Interviewer: The target is the biofilm growth-associated repressor from Pseudomonadota: MDKSSALTAFGALSQSTRLDVIRLLIIAGAEGLSAGDLAGKLDVRQNTLSANLTVLLNAGLVSNRREGRSIRYFADMSQLRALLTFLLEDCCGGNPALCQPALDTLACC

The starting nanobody, numbered sequentially along its chain, is: QVQLVETGGGLVQPGGSLRLSCTASGFKLRHYLMNWVRQAPGKGLEWLSSINNNGGYTTYADSVKGRFTISRDNAKNTLYLQMNSLQPDDTAVYFCARDGITGDDGEYDYWGQGTQVTVSS

Co-folded model of the target and the binder:
């Protein structure tokens, strides 16, 4: 991941509703959540959710899938891992113990 | 202004192949789940295939599975349908169709004008 993509991803996460969406989708894991589930859990209107999902889609932080009559959303764990790897790739200054627990947590996802 | 334009249709012999393109303008294709749908003469609309926003998940109707391949090039803002082993029953107008971000009602929010595919000896 390059610096430009990282800036886009952090910008997308730097808003209350979008951060809540990402955290809900991480919790939902492989099942994901429908757009209706997200709107209900966040108590937001459809057009507000649509605008925020568009920003997250543009940043590559979520993916979608049609399931019958609904669309389900998923956190893109590989993109999230890439974002944190970008921050940490030169980190530690020779002390891997500082970074490894965070990296290990994301690898389990 | 959202616009979808299908190209690549035409006349082909049975057993032949065609590649359809759908060029999007006025929006970024990479945000949307996209579909191919067709309408044969005198018949209703038939869903053929869907592809998710990043191309990682595709689905097909049984009638075309193994013969048709959906793909996308988000950098070119273009959706594709590769159609192989075409038969006369594949004669139809082919449309690309966009799902809304929230997908309410399961209906598509925008359609192309369609491209005619005719399979005949």
């Amino acid at each position: 991941m390059d610096k430009s993509s990282a800036l886009t991803a952090f910008g997308a996460l730097s808003q209350s509703t979008r951060l809540d969406v990402i955290r809900l989708l991480i919790i939902a894991g492989a099942e994901g959540l429908s757009a209706g589930d997200l709107a209900g859990k966040l108590d937001v209107r459809q057009n507000t959710l649509s605008a925020n999902l568009t920003v997250l889609l543009n940043a590559g932080l979520v993916s979608n899938r049609r399931e019958g009559r609904s669309i389900r959303y998923f956190a893109d764990m590989s993109q999230l891992r890439a974002l944190l790897t970008f921050l940490l790739e030169d980190c530690c200054g020779g002390n891997p113990a500082l970074c490894q627990p965070a990296l290990d947590t994301l690898a389990c996802c | 202004q959202v616009q979808l334009v299908e190209t690549g249709g035409g006349l082909v012999q049975p057993g032949g192949s065609l590649r359809l393109s759908c060029t999007a303008s006025g929006f970024k294709l990479r945000h949307y789940l996209m579909n191919w749908v067709r309408q044969a003469p005198g018949k209703g609309l038939e869903w053929l295939s869907s592809i998710n926003n990043n191309g990682g998940y595709t689905t097909y109707a049984d009638s075309v599975k193994g013969r048709f391949t959906i793909s996308r090039d988000n950098a070119k803002n273009t959706l594709y349908l590769q159609m192989n082993s075409l038969q006369p029953d594949d004669t139809a107008v082919y449309f690309c169709a966009r799902d809304g971000i929230t997908g309410d009602d399961g209906e598509y929010d925008y359609w192309g004008q369609g491209t005619q595919v005719t399979v005949s000896s």

Designer: Every structure and binding effect here comes from computation, not measurement.

Interviewer: Which way does the binder change L33->M/Y57->A/T102->A/Y108->F shift affinity?

Designer: Sharply downward, by prediction. In the template, our best design so far, L33 and Y57 lie against target R65, T102 hydrogen-bonds to target Q46, and Y108 grazes target R66. The new design has no reliable pose. The alanines may remove useful packing, but no change is isolated.

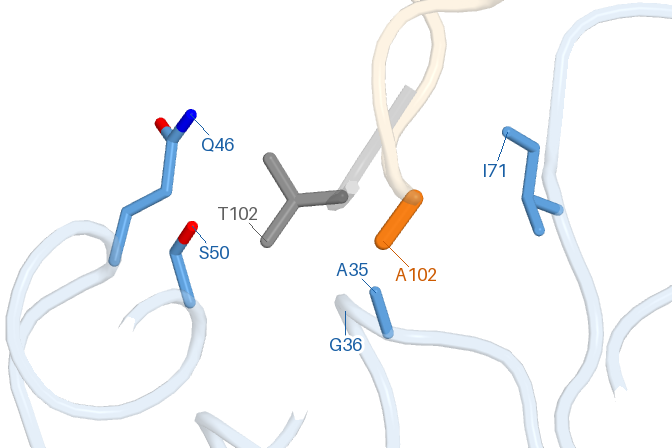
T102->A overlaid on the template's pose near target A35, G36, Q46, S50 and I71, with the old side chain gray, the new orange and the target blue. In every panel, a dashed line is a polar contact in that particular model; only those that persist from model to model count as bonds in the text.

Interviewer: What does K28->N/R30->Q/L33->Q/I101->V do to the interaction?

Designer: It likely loosens it greatly. Template K28 and R30 meet target N58, L33 rests on target R65 and R66, and I101 sits against helix residues S50 and L53 of the target. No convincing placement emerges, perhaps because a polar residue at 33 and a shorter one at 101 sacrifice hydrophobic contact.

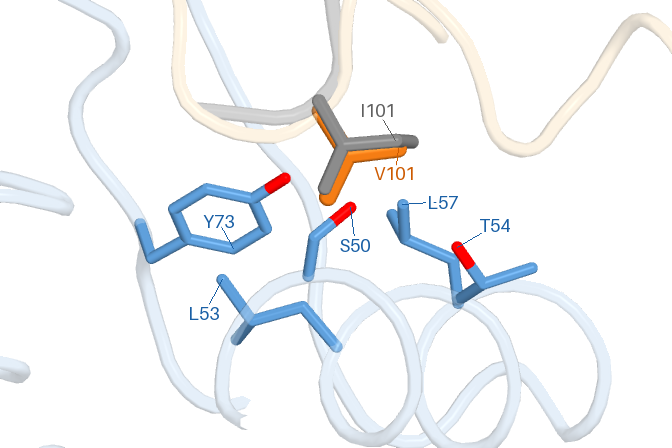
I101->V beside target S50, L53, T54, L57 and Y73.

Interviewer: True or false: N54->W strengthens binding.

Designer: False; predicted binding gets far weaker. N54, in CDR2, only brushes target S63 and D76. With tryptophan the pose is uncertain, so this edge may lack room for a large ring.

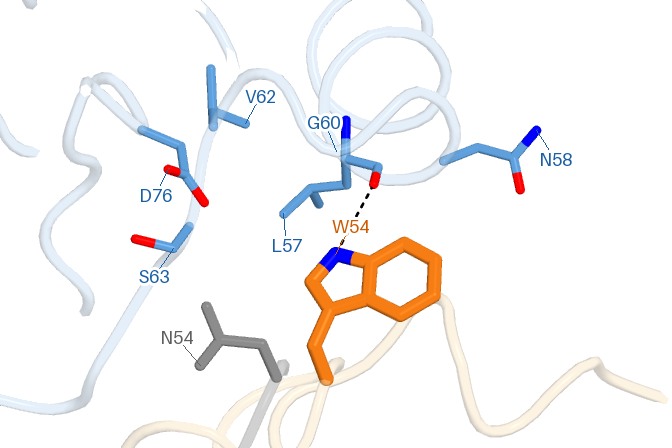
N54->W near target L57, N58, G60, V62, S63 and D76.

Interviewer: Is H31->N/Y108->F deleterious?

Designer: No, it is predicted to help, and both changes enter the template. In CDR1, N31 keeps histidine's contact with target L57 and N58, leaves target T54, and hydrogen-bonds to the N58 backbone. F108 still grazes target R66. Binder R30 and D104 lose hydrogen bonds, so the contacts don't readily explain the gain.

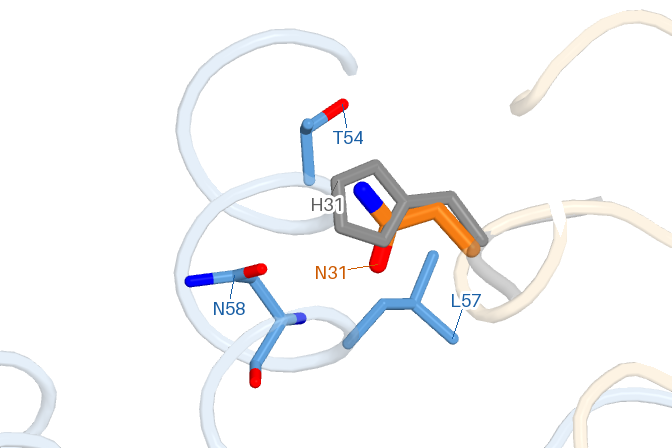
H31->N beside target T54, L57 and N58.

Interviewer: Does N31->H/Y57->R affect binding?

Designer: It seems to: modelled binding weakens greatly, with no dependable pose. Besides restoring histidine, this swaps the ring lying on target R65 for a positive side chain, which may repel that arginine.

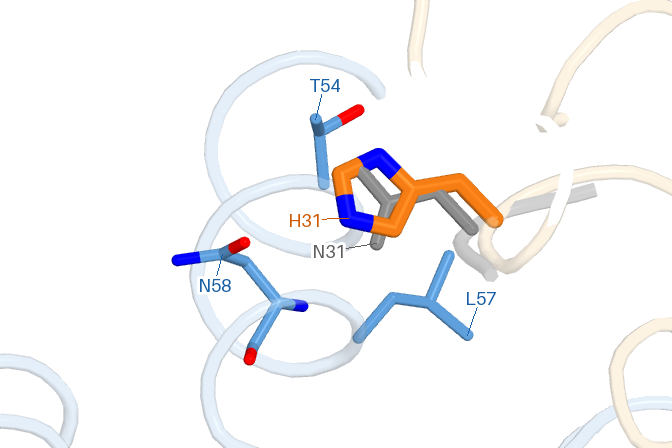
N31->H beside target T54, L57 and N58.

Interviewer: What's the binding outcome of N31->H/D105->L?

Designer: A large predicted reduction. H31 regains target T54 and bonds to target N58 and N64. Where D105 skimmed target R69, the L105 backbone hydrogen-bonds to it. These added contacts don't account for the loss, and either change could be responsible.

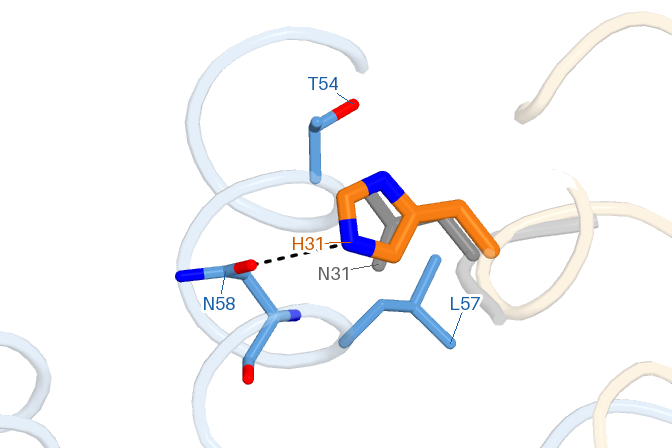
N31->H with target T54, L57 and N58.

Interviewer: In which direction does T102->V move affinity?

Designer: Neither; it is likely unchanged, and the template keeps threonine. Both side chains nestle against target A35, Q46 and S50, suggesting that their shared branched shape matters more than the hydroxyl.

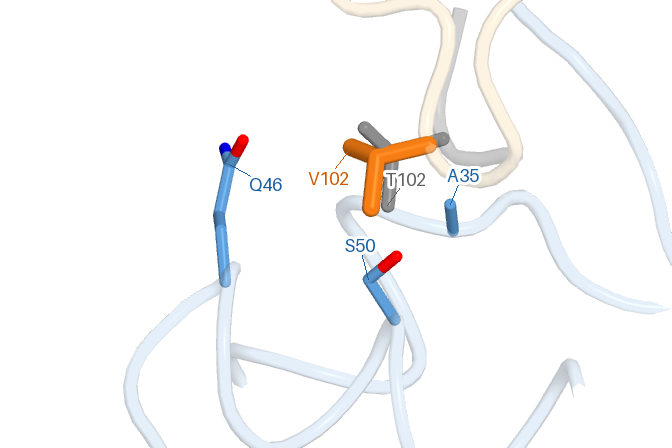
T102->V against target A35, Q46 and S50.

Interviewer: Say what L33->I does to the interaction.

Designer: It tightens the predicted interaction and is carried forward. Isoleucine keeps leucine's contacts with target R65 and R66 and adds target N64 and I71. Binder N52 also settles against R65, and R30 regains its bond to target N58. Branching nearer the backbone seems to fit these target strands better.

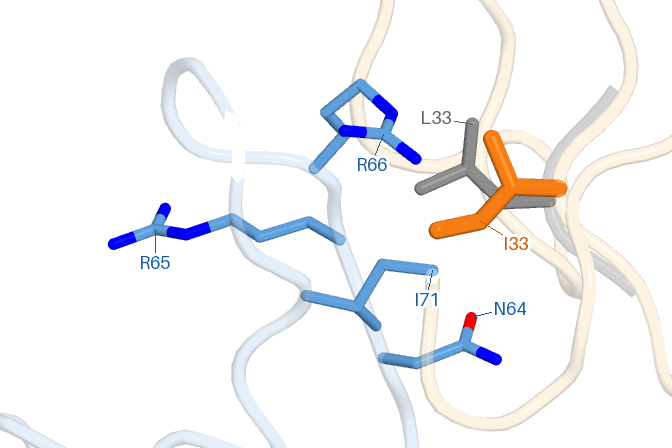
L33->I against target N64, R65, R66 and I71.

Interviewer: True or false: N54->D/Y57->K strengthens binding.

Designer: False; binding is expected to be much weaker, and no pose is trustworthy. Template N54 hardly reaches target S63, while Y57 leans on target R65. Lysine beside that arginine may be unfavorable, though the aspartate could also contribute.

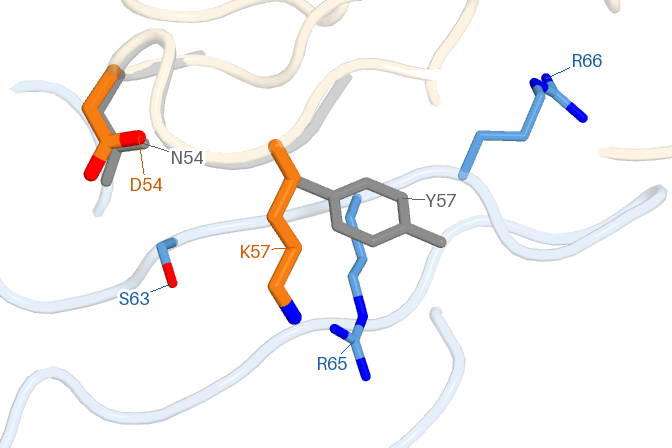
N54->D/Y57->K overlaid on the template's pose near target S63, R65 and R66.

Interviewer: Does G56->E/G103->S harm binding?

Designer: No, it is computed to be advantageous, and this becomes the template. G103 made only glancing contacts, whereas S103 rests on target I71 and pairs with its backbone. Binder D105 and G106 gain backbone bonds to target R69. Serine may steady CDR3 along the target strand. E56, like the glycine before it, makes no lasting contact, but its share can't be separated.

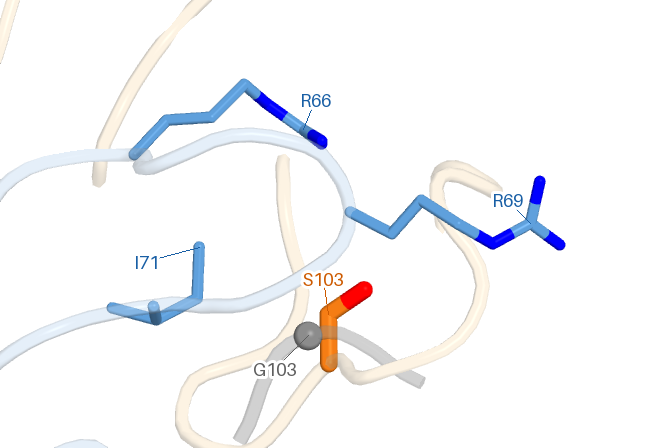
G103->S beside target R66, R69 and I71.

Interviewer: Tell me whether T102->V affects binding on this template.

Designer: It doesn't appear to in the predictions, so threonine stays. T102 here touches target A35, L49 and S50 and hydrogen-bonds to target Q46. Valine simply fits against A35, Q46 and S50, so that bond looks dispensable.

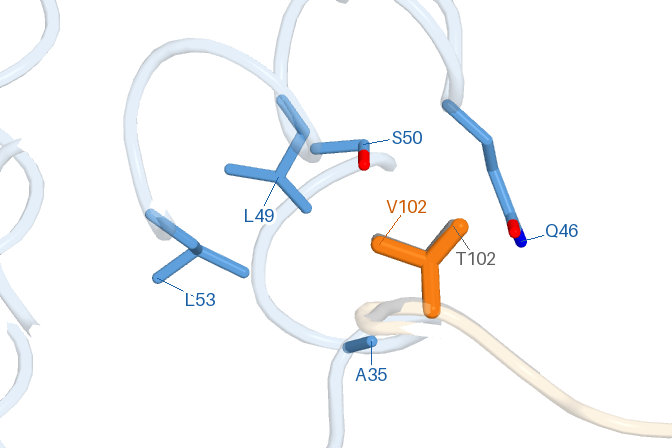
T102->V among target A35, Q46, L49, S50 and L53.

Interviewer: What comes of R30->S?

Designer: No meaningful predicted shift, and the template stands. Serine gives up arginine's hydrogen bond to the target N58 backbone, while binder K28 comes to rest against N58, possibly compensating.

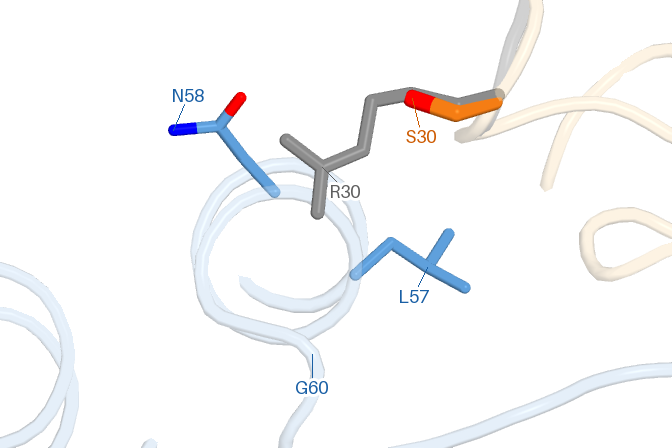
R30->S near target L57, N58 and G60.

Interviewer: Predict how I33->S/Y57->E/T102->L/G106->Q shifts affinity.

Designer: Downward; it likely drops steeply, leaving no credible pose. Template I33 and Y57 cover target R65, T102 fits against the target's helices, and G106 pairs with the target R69 backbone. Lost packing at the first two or crowding at the others could be responsible.

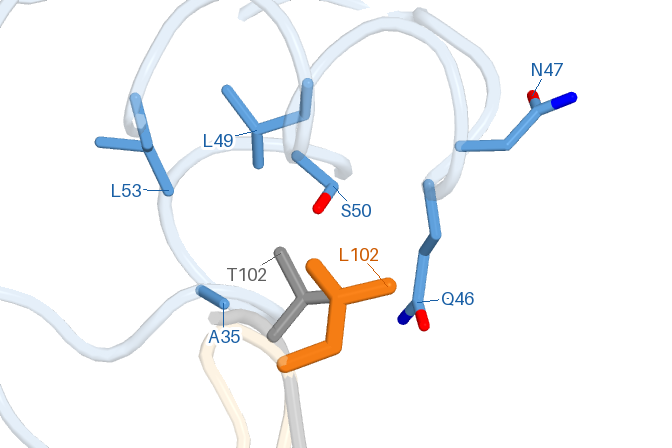
T102->L among target A35, Q46, N47, L49, S50 and L53.

Interviewer: How does R30->T/N53->S alter the interaction?

Designer: It loosens it greatly in the model. S53 still hydrogen-bonds to target N64, but lacks asparagine's bond to that residue's backbone and its packing on target S63 and N64. T30 lets go of target N58, and binder K28 and N31 lose contacts there too. Since serine is tolerated at 30, I suspect position 53, though threonine could behave differently.

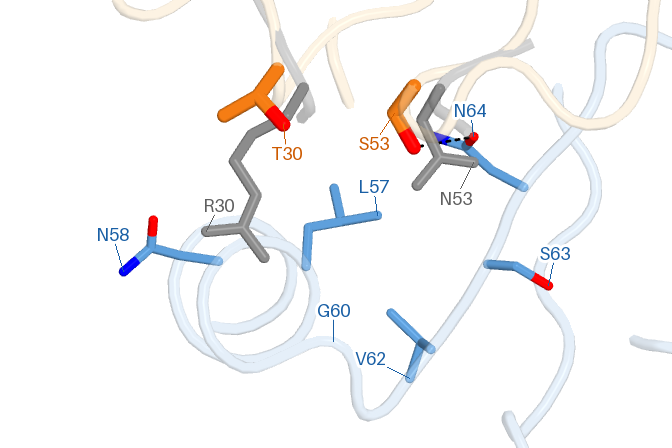
R30->T/N53->S near target L57, N58, G60, V62, S63 and N64.

Interviewer: True or false: K28->T improves binding.

Designer: False; predicted binding is essentially unchanged, and lysine stays. Its hydrogen bond to target N58 gives way to a faint touch, suggesting that bond contributes little.

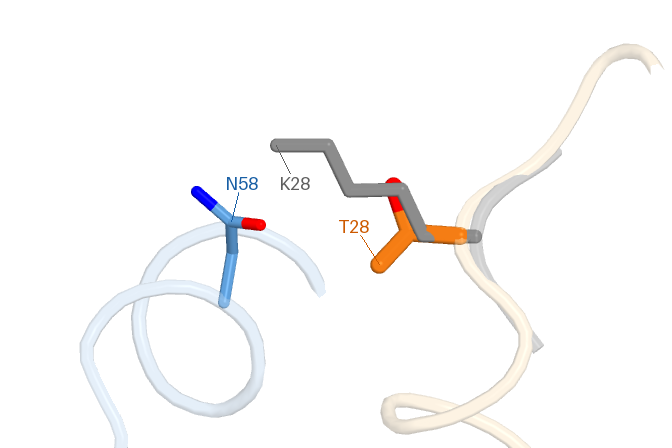
K28->T beside target N58.

Interviewer: Is G100->P deleterious?

Designer: No, it is modelled as neutral, and the template is unchanged. Either residue just skims target I71. Binder S103 loses its packing and backbone bond with I71, a cost that a stiffer loop might offset.

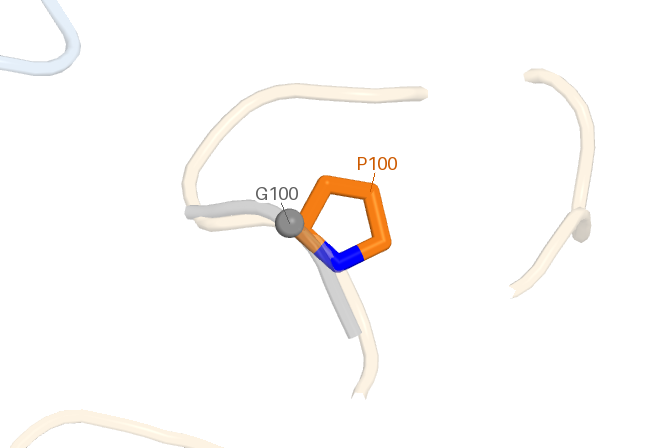
G100->P, with no target residue close enough to be drawn.

Interviewer: Does L29->F/R30->S/G100->P/T102->V make a difference?

Designer: It seems to: predicted binding improves, and all four join the template. V102 trades the hydrogen bond to target Q46 for packing across target A35, Q46, L49 and S50, and binder F108 now lies on target R66. F29 and S30 make no steady contact, P100 remains marginal, and binder N31 and S103 lose some packing. Three of these changes are neutral alone, so the gain may come from F29 shaping CDR1 or from the combination.

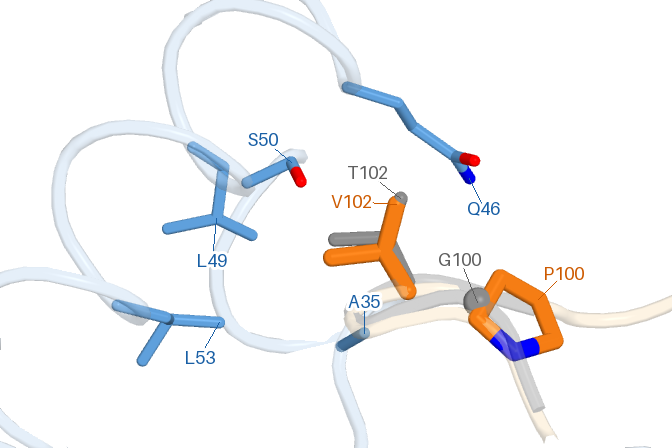
G100->P/T102->V with target A35, Q46, L49, S50 and L53.

Interviewer: What's the outcome of S50->I in the binder?

Designer: A reduction in expected binding. Serine scarcely meets target R66, while isoleucine presses against it. However, binder N52 loses its packing on target R65 and D105 loses a bond to target R69, so the added bulk may displace better contacts.

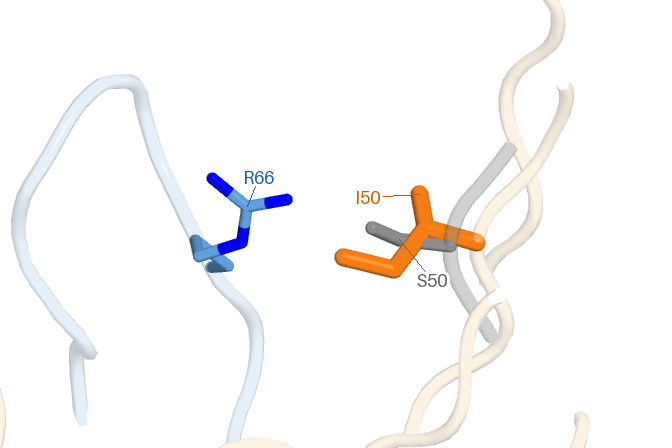
Binder S50->I beside target R66.

Interviewer: Which way does D105->L/G106->E move affinity?

Designer: Downward; it likely drops. L105 keeps its backbone pairing with target R69, but E106 merely leans on R69, losing glycine's backbone bonds to it and target R66. Binder S103 also loses its bond to target I71, although D104 gains one to target Q46. Glycine may permit a loop shape that glutamate disfavors.

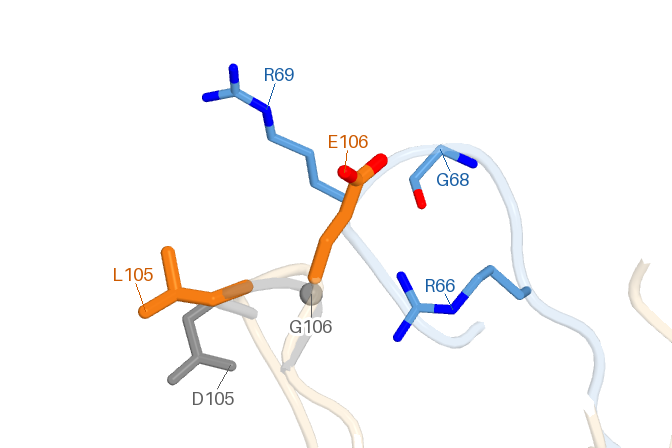
D105->L/G106->E near target R66, G68 and R69.

Interviewer: Which design is best overall?

Designer: The one carrying L29->F/R30->S/H31->N/L33->I/G56->E/G100->P/T102->V/G103->S/Y108->F. It is predicted to bind far better than the start, with a confidently modelled interface: QVQLVETGGGLVQPGGSLRLSCTASGFKFSNYIMNWVRQAPGKGLEWLSSINNNGEYTTYADSVKGRFTISRDNAKNTLYLQMNSLQPDDTAVYFCARDPIVSDDGEFDYWGQGTQVTVSS

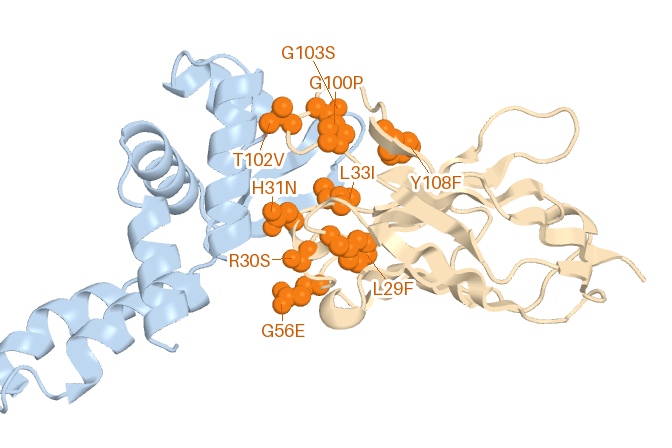
The final complex, with the target pale blue, the binder pale orange and side chains that differ from the start as orange spheres.

Interviewer: What does this target want from a binder?

Designer: The predictions favor close packing and backbone hydrogen bonds along its strands. Isoleucine at binder 33, spanning target N64 to R66 and I71, is the one gain traced to a single change. Around it, binder N31, N52 and N53 bond to target N64, Y57 covers target R65, and D99 forms a salt bridge with target R66, though N52 and D99 are never varied.

In CDR3, they favor hydrophobic I101 against target S50, L53 and L57, a compact valine or threonine at 102, and a loop that lets S103, D105 and G106 pair with the target backbone at I71 and R69. Hydrogen bonds from binder 28 or 30 to target N58 seem individually optional.

They disfavor added bulk at binder 50 and 54. Every design replacing Y57, N53, I101, D105 or G106 also fares worse, always alongside other changes, so keeping those binder residues is the cautious choice.